Mutating a minibinder against a Lachnospiraceae phosphoesterase

The target was a phosphoesterase from Lachnospiraceae, possibly a single domain of it.

Target sequence: MENNAAEQIKVLVVSDSHGRNENLKKAVANMRGSHCRMFHLGDFQCDPDDIYDLAGVPVDMVRGNCDSSLCGVPLSKIVEIGGYRILLTHGHQYAGFDSIGSMSELARANDVSIVMCGHTHIPHVEQRNGVYVVNPGSISRPRQEGHQPSYLVMNIEQGRVDFVPVYLT

Starting binder sequence: GIASLLDQLLAVFRENPIDTTVSRAALERATSLFEELEREVAEVGDVSLLSKESQSKLGAVRQLYTDMVERYERQQAAERAAQ

Co-folded model of the target and the binder:
């Protein structure tokens, strides 16, 4: 039974594909058309149009440290969806890159409740002081123990958000 | 000091959020502060010697400044193309 009185929003969140789109295509297929948007958090290392074409839904994309500044994709972007303001950024900072403190400062400076980052190739979901800091890990080159490629599904329903990490085998 | 420079930069970025237009005056102010910040950080040599609060702010400031410069450059390119 679905609740038609409330919007249900599902977003596929990926990062760090590094020019290899095989697993990204699997992630899109795994969604079976249930998502309305895809976010790519950078280090795509391909023509951005290749990502737009394979996604099948609108894509919000930010550039990582391995992507050309000439590709027309911004370093950071604010997306408003389902009543949330979300900062997308690759997060390749000099100090405190993985620090919740730095991401909390980014959230405060931009009045957002969700910060999504990549770069580390390590999936992470944390909430602190009302701000979510999330990283889908790398769809292509995982660095966490087990080395499983990963992505994240963001669900918004009735004003509540949750994040589901998904690992590919 | 570094802590004061970090707070001044964060105030500039709060007034100039991501995805908004950036005036030349705002960019010049941020650049002046950022150059001084990086000189003082270089004098410290090892960022781990800064307080944890300053380390967190430094990470955010570096990302936000880079974004401000790129936004301004994209604005300038768009203005030239419209002429």
């Amino acid at each position: 039974m679905e609740n038609n009185a409330a919007e249900q929003i599902k977003v596929l969140v990926v990062s760090d594909s590094h020019g290899r789109n095989e697993n990204l295509k699997k992630a899109v297929a795994n969604m079976r058309g249930s998502h309305c948007r895809m976010f790519h958090l950078g280090d795509f290392q391909c023509d951005p149009d290749d990502i737009y074409d394979l996604a099948g839904v609108p894509v919000d994309m930010v550039r990582g440290n391995c992507d050309s500044s000439l590709c027309g994709v911004p370093l950071s972007k604010i997306v408003e969806i389902g009543g949330y303001r979300i900062l997308l950024t690759h997060g390749h900072q000099y100090a405190g890159f993985d620090s919740i403190g730095s991401m909390s400062e980014l959230a405060r400076a931009n009045d957002v409740s969700i910060v999504m980052c990549g770069h580390t190739h390590i999936p992470h979901v944390e909430q602190r002081n009302g701000v979510y800091v999330v990283n889908p890990g790398s769809i292509s080159r995982p660095r966490q123990e087990g080395h499983q490629p990963s992505y994240l599904v963001m669900n918004i329903e009735q004003g509540r958000v949750d994040f589901v990490p998904v690992y590919l085998t | 000091g570094i802590a004061s420079l970090l707070d001044q930069l964060l105030a500039v970025f709060r007034e100039n959020p991501i995805d908004t237009t950036v005036s030349r005056a705002a960019l010049e102010r941020a650049t002046s502060l950022f150059e001084e910040l990086e000189r003082e950080v270089a004098e410290v040599g090892d960022v781990s010697l800064l307080s944890k609060e300053s380390q967190s702010k430094l990470g955010a400031v570096r990302q936000l400044y880079t974004d401000m410069v790129e936004r301004y450059e994209r604005q300038q390119a768009a203005e030239r193309a419209a002429q």

All structures and binding outcomes here were predicted by computation, and none was measured.

In round 1, Ser56Pro improved predicted binding when introduced into helix 3 of the binder. Like the serine, the proline rested against target Gly101 and made a backbone hydrogen bond to target Ser102. Elsewhere, binder Pro17 came to touch target Asn110, and binder Ala60 reached Ser102. Proline restricts its own backbone, so it may have steadied a geometry that already suited the target. The mutation was carried forward.

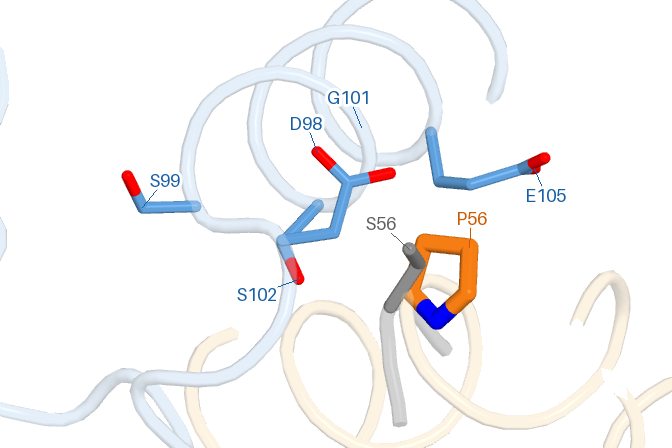
Ser56Pro near target Gly101 and Ser102, with the old side chain in gray, the new one in orange and target residues in blue. These views use one predicted model apiece and draw its polar contacts as dashes; the text counts only contacts that most of the models share.

What Gln55Tyr, in helix 3, produced in round 2 was weaker predicted binding. The glutamine had only grazed target Phe97 and Ser102, whereas the tyrosine lay against Phe97 and Asp98 and hydrogen-bonded to the backbone of Gly96. Binder Leu58 also reached Phe97, while binder Pro17 left target Asn110. The mostly richer contacts did not explain the decline. Gln55 stayed.

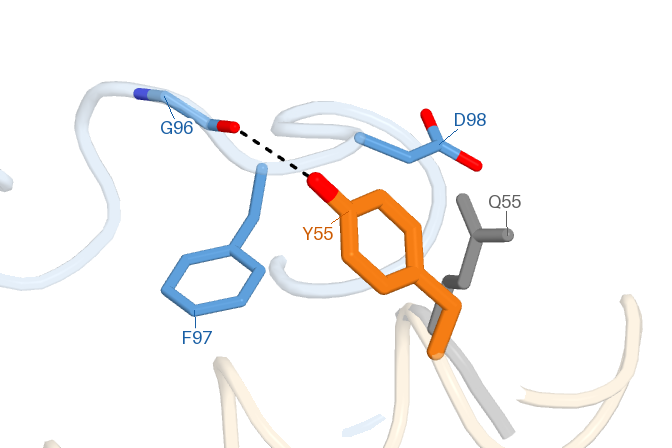
Gln55Tyr beside target Gly96, Phe97 and Asp98.

By the model's reckoning, the Ile18Glu variant of round 3 was a far weaker binder than the best design so far. From a binder loop, the isoleucine had nestled among target Ser76, Ile78, Leu87 and Asn110, with a backbone hydrogen bond to Asn110. With glutamate, the binder could not be placed reliably. Burying a charge in this partly hydrophobic patch was probably too costly, and the mutation was dropped.

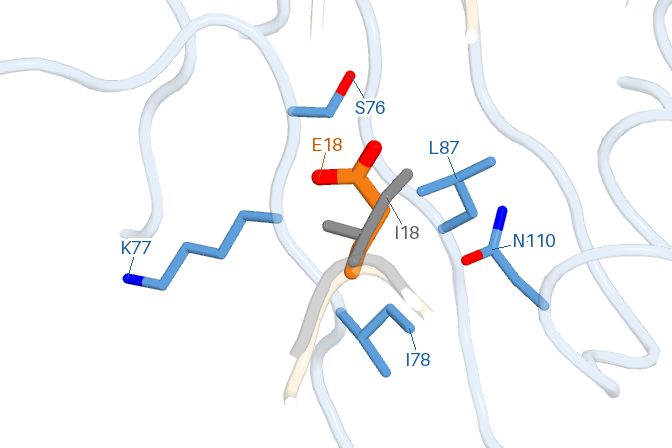
Ile18Glu with target Ser76, Ile78, Leu87 and Asn110.

In round 4, predicted binding deteriorated after Asp67Ser in helix 3. The aspartate had brushed target Leu75 and Ser76, and the serine brushed only Ser76. Binder Ile18 gained contact with target Lys77 and binder Leu58 with target Phe97, while binder Pro17 lost target Asn110. These scattered shifts offered no clear cause. Asp67 was retained.

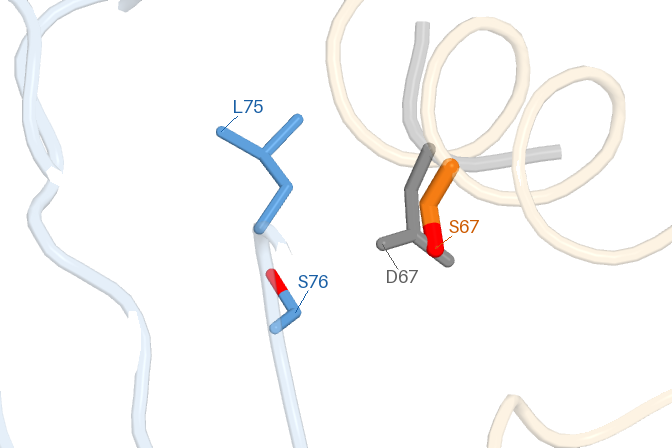
Asp67Ser beside target Leu75 and Ser76.

Round 5 assessed Leu64Ala, also in helix 3; the variant was predicted to bind less strongly than the best design so far. The leucine had pressed against Leu106 on a target helix, which the alanine scarcely reached, and binder Pro17 again lost target Asn110. Shortening the side chain likely gave up useful hydrophobic packing, so Leu64 remained.

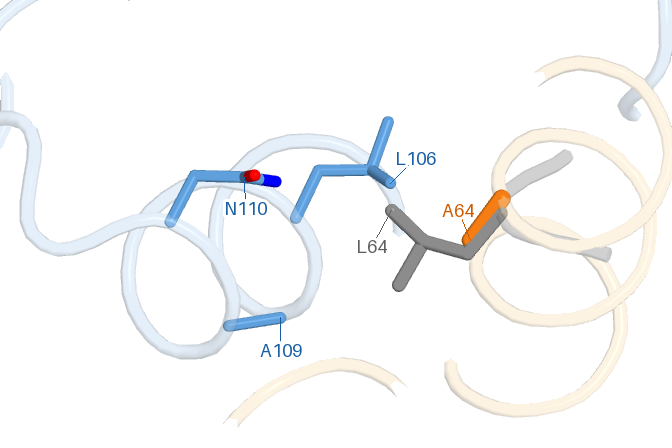
Leu64Ala with target Leu106, Ala109 and Asn110.

Introduced farther along helix 3 in round 6, Glu70Met severely impaired predicted binding. The glutamate had formed a salt bridge with target Arg63, and had both touched target Leu75 and hydrogen-bonded to its backbone. The variant had no dependable bound structure. Methionine can pack but carries no charge and accepts hydrogen bonds poorly, which suggested that the polar contacts mattered in this design. It was discarded.

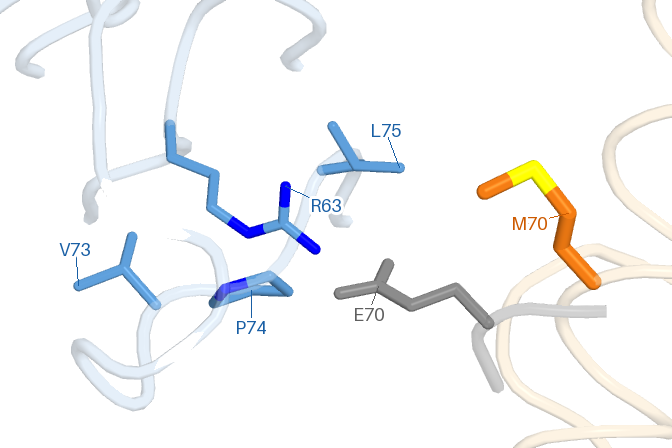
Glu70Met near target Arg63 and Leu75.

What Glu70Arg produced in round 7 was much weaker predicted binding. No trustworthy arrangement of the complex emerged. Arginine would put a positive charge where the glutamate had paired with target Arg63, so repulsion was plausible, although the neutral methionine had suggested that losing the glutamate was damaging enough. Glu70 stayed.

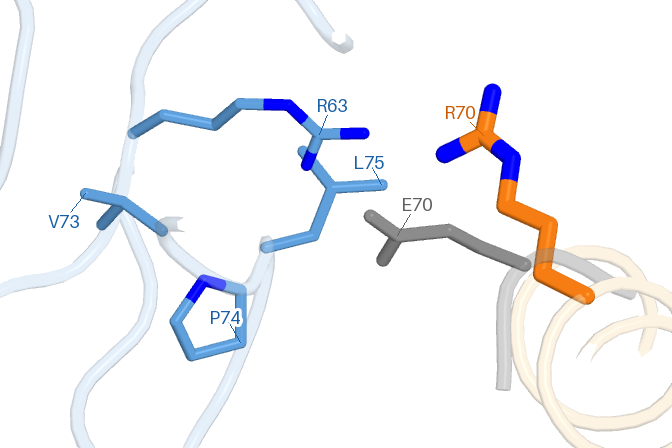
Glu70Arg with target Arg63, Val73, Pro74 and Leu75.

By the model's reckoning, Phe13Tyr in helix 1, tried in round 8, made a far weaker binder than the best design so far. The phenylalanine had only skimmed target Ala109, yet an added hydroxyl left the binder's placement uncertain. Interface contacts did not account for this; the hydroxyl may have disturbed the binder's own packing. Phe13 was kept.

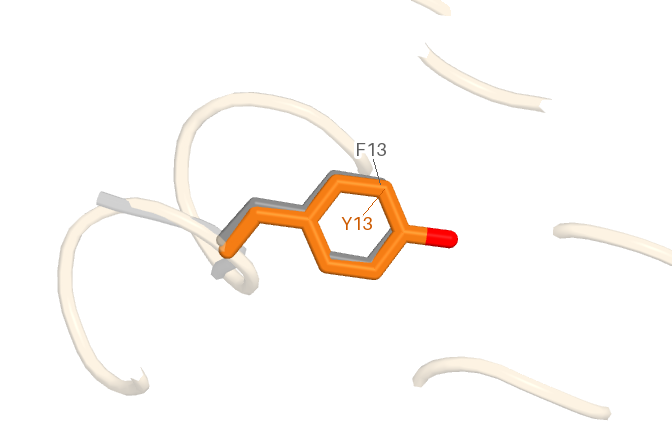
Phe13Tyr, with no target residue near enough to be drawn.

In round 9, predicted binding deteriorated sharply after Glu70Lys. Once more the complex could not be modelled with confidence. Lysine, like methionine and arginine, could not replace the acid's pairing with target Arg63, and that shared deficit was the simplest reading of all three results. The design kept its glutamate.

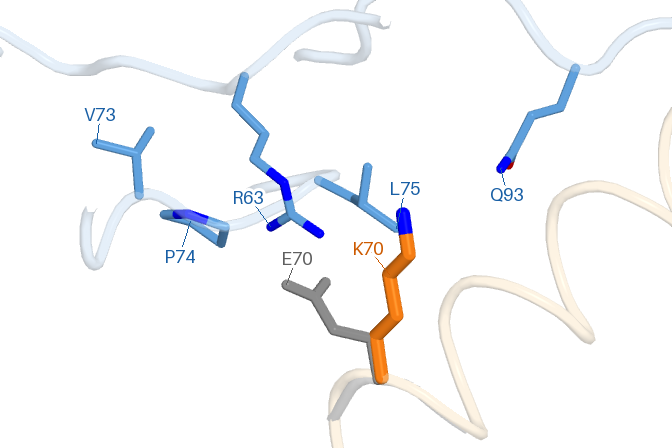
Glu70Lys, laid onto the earlier design's pose, near target Arg63, Leu75 and Gln93.

Round 10 assessed Pro56Phe in helix 3; the variant was computed to bind far less strongly than the best design so far. The phenylalanine preserved the contacts with target Gly101 and Ser102 and added Asp98. However, binder Pro17, Asp19 and Ala60 lost their packing against target Asn110, Ile78 and Ser102, respectively. A bulky ring without proline's backbone restraint may have shifted how the whole binder sat. Pro56 remained.

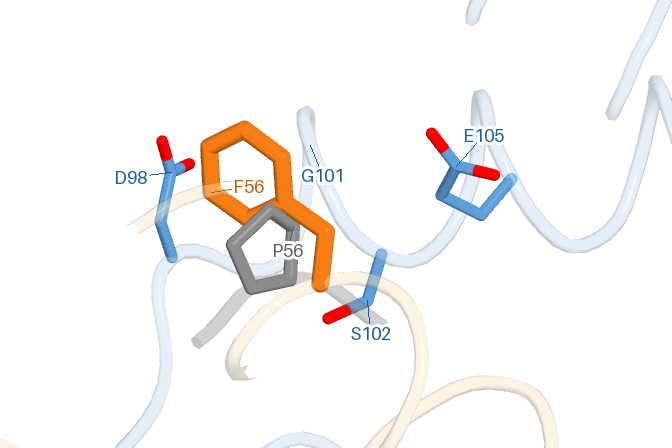
Pro56Phe with target Asp98, Gly101, Ser102 and Glu105.

When introduced into the binder's loop in round 11, Ile18Met improved predicted binding. The methionine kept the packing against target Leu87 and Asn110 and the backbone hydrogen bond to Asn110, but exchanged Ser76 and Ile78 for Leu106. A flexible, unbranched hydrophobic chain perhaps fitted this patch better. The gain came although binder Pro17 left target Asn110, binder Gln63 left target Leu106, and binder Glu70 lost its salt bridge with target Arg63, so that bridge was apparently not essential in every design. Met18 was carried forward with Pro56.

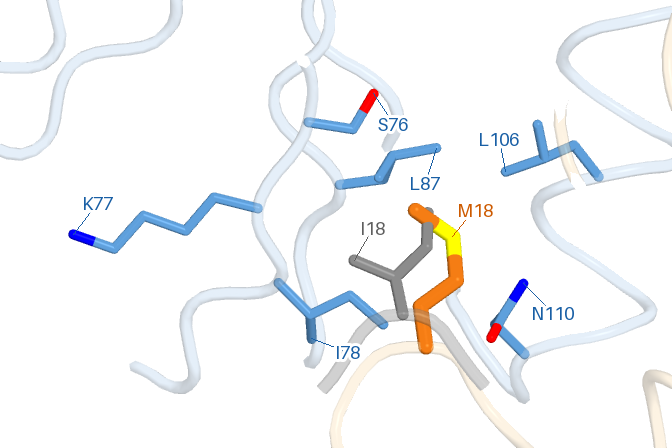
Ile18Met among target Ser76, Ile78, Leu87, Leu106 and Asn110.

What Pro17Lys produced in the same loop, in round 12, was tighter predicted binding. The proline had by then been only marginally in touch with target Asn110. The lysine lay along Asn110 and Asp111 and formed a salt bridge with Asp111, while binder Asp19 lost contact with target Ile78. The new charge pair was the likely source of the gain, and Lys17 joined the best design so far.

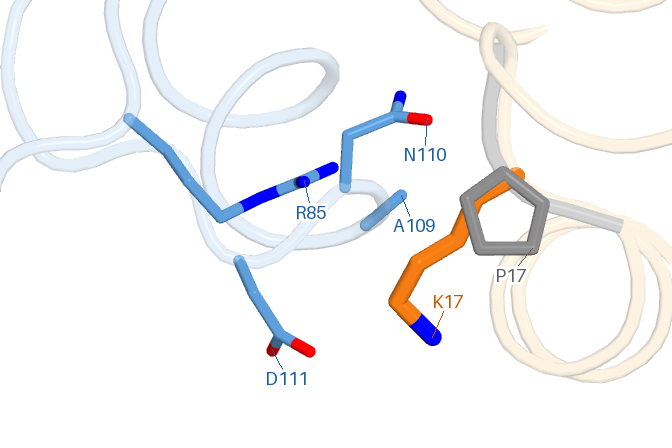
Pro17Lys near target Asn110 and Asp111.

By the model's reckoning, the Ala60Gly variant of round 13 was a much weaker binder than the best design so far. The alanine, in helix 3, had fitted against Ser102, Glu105 and Leu106 of the target helix; glycine merely grazed Ser102. Binder Gln63 regained target Leu106 but lost a hydrogen bond it had been making to the backbone of target Gln93. Removing the methyl group probably left a gap and may have loosened the helix. Ala60 stayed.

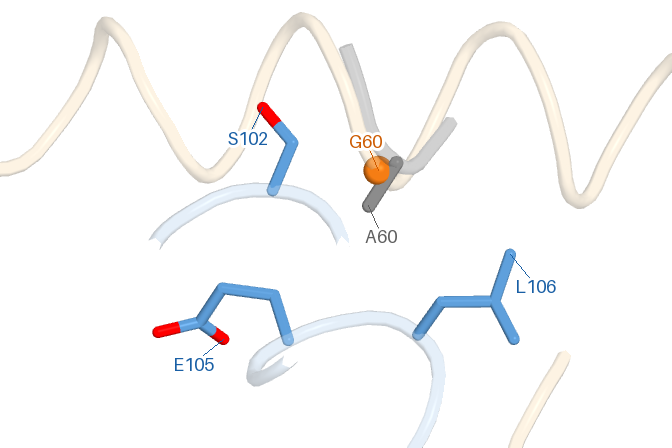
Ala60Gly facing target Ser102, Glu105 and Leu106.

In round 14, predicted binding remained comparable after Gln55Leu. The leucine settled against target Phe97, which the glutamine had hardly touched, but binder Val47 lost its contact with that residue. One hydrophobic contact seemed simply to replace another. As with tyrosine, reaching Phe97 from here brought no benefit, and Gln55 was retained.

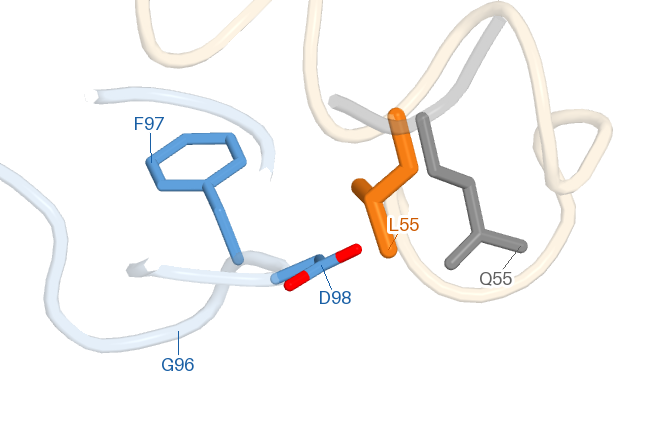
Gln55Leu beside target Gly96, Phe97 and Asp98.

Round 15 assessed Arg62Asn in helix 3; the variant was expected to bind far less strongly than the best design so far. The arginine had lightly touched target Phe97, and the asparagine made no consistent target contact. Binder Asp19 regained target Ile78, while binder Gln63 lost its hydrogen bond to target Gln93. The arginine's own contact did not explain so large a drop, though it may have supported its neighbours. Arg62 was kept.

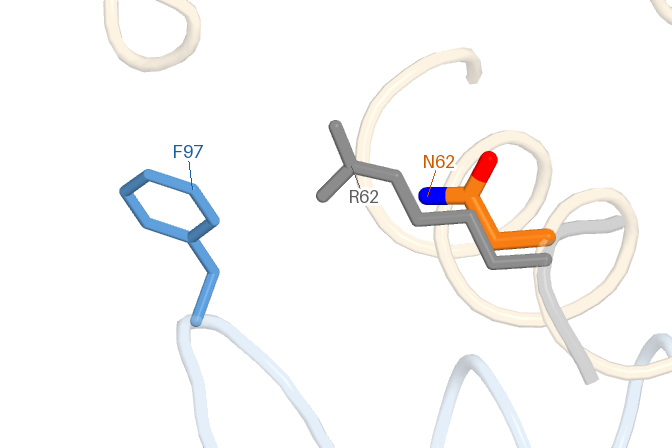
Arg62Asn near target Phe97.

Introduced into helix 1 in round 16, Arg14Trp greatly impaired predicted binding. Both side chains leaned on target Ala109, but the tryptophan also reached target Asp111, and binder Lys17 lost its packing there. The large ring may have crowded out a partner better suited to that acid, while also removing a nearby positive charge. The mutation was dropped.

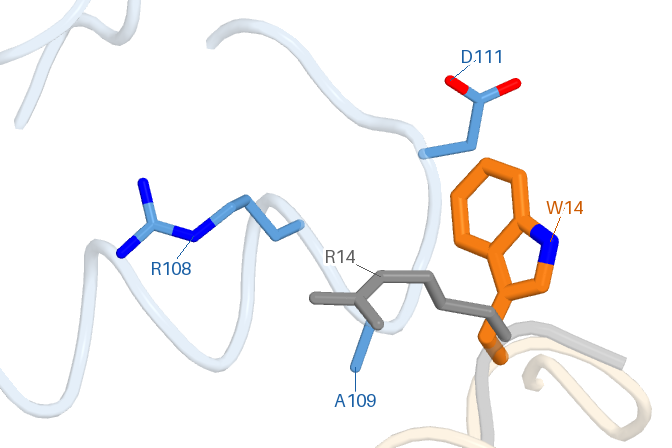
Arg14Trp with target Arg108, Ala109 and Asp111.

What Met18Phe produced in round 17 was far weaker predicted binding. The phenylalanine kept the methionine's contacts with target Leu87, Leu106 and Asn110 and added Ile78, yet binder Gln63 lost its hydrogen bond to target Gln93. Hydrophobicity alone seemed insufficient at this loop position, and the rigid ring may have fitted only by displacing other parts of the interface. Met18 remained.

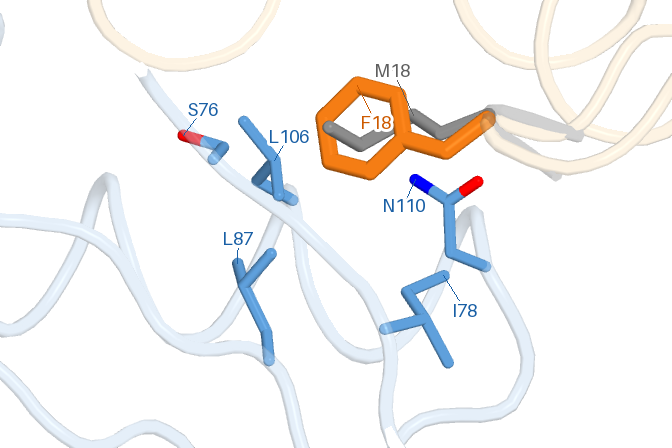
Met18Phe among target Ile78, Leu87, Leu106 and Asn110.

By the model's reckoning, Lys57Glu in helix 3, tried in round 18, made a weaker binder than the best design so far. Both residues lay against target Glu105, but the glutamate brought like charges together, which was the probable penalty. Binder Met18 also lost target Leu87, and binder Gln63 traded its hydrogen bond to target Gln93 for contact with Leu106. Lys57 stayed.

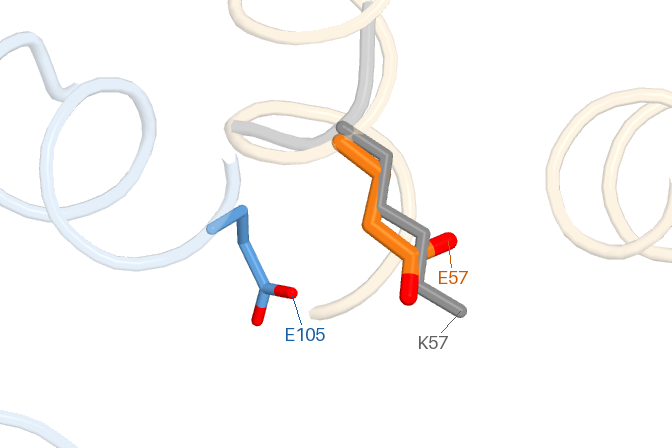
Lys57Glu beside target Glu105.

The best design overall was Pro17Lys/Ile18Met/Ser56Pro, reached in round 12. It was predicted to bind far better than the starting design, and its interface was modelled with confidence.

Final binder sequence: GIASLLDQLLAVFRENKMDTTVSRAALERATSLFEELEREVAEVGDVSLLSKESQPKLGAVRQLYTDMVERYERQQAAERAAQ

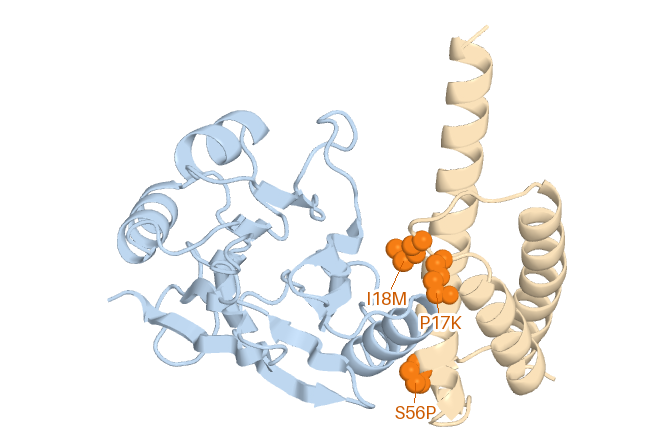
The final complex, with the target in pale blue, the binder in pale orange and the side chains of Pro17Lys/Ile18Met/Ser56Pro as orange spheres.

The predictions favored a binder that held this target with a loop and with helix 3. In the loop, they favored lysine at position 17 to pair with target Asp111, and methionine at 18, flexible and hydrophobic, against target Leu87, Leu106 and Asn110. Nearby, binder Arg14 rested on target Ala109. Binder Asp19 formed a salt bridge with target Arg85 while lying close to the like-charged Glu80, but was never varied.

On helix 3, they favored proline at 56 against target Gly101 and Ser102, lysine rather than an acid at 57 beside target Glu105, and alanine at 60 and leucine at 64 to cover target Leu106. The hydrogen bond from binder Gln63 to the backbone of target Gln93 looked worth preserving, since several poorer variants lacked it, though no mutation tested it directly. Binder Phe13, Arg62 and Asp67 were best left alone despite their slight contacts. So was Glu70, although it was tested only before its salt bridge disappeared.

The predictions disfavored an acid at binder position 18, aromatic rings at 14, 18, 55 and 56, and smaller side chains at 60 and 64. Each of those rings added local contacts while predicted binding fell, so a side chain was best judged by how the whole interface responded to it.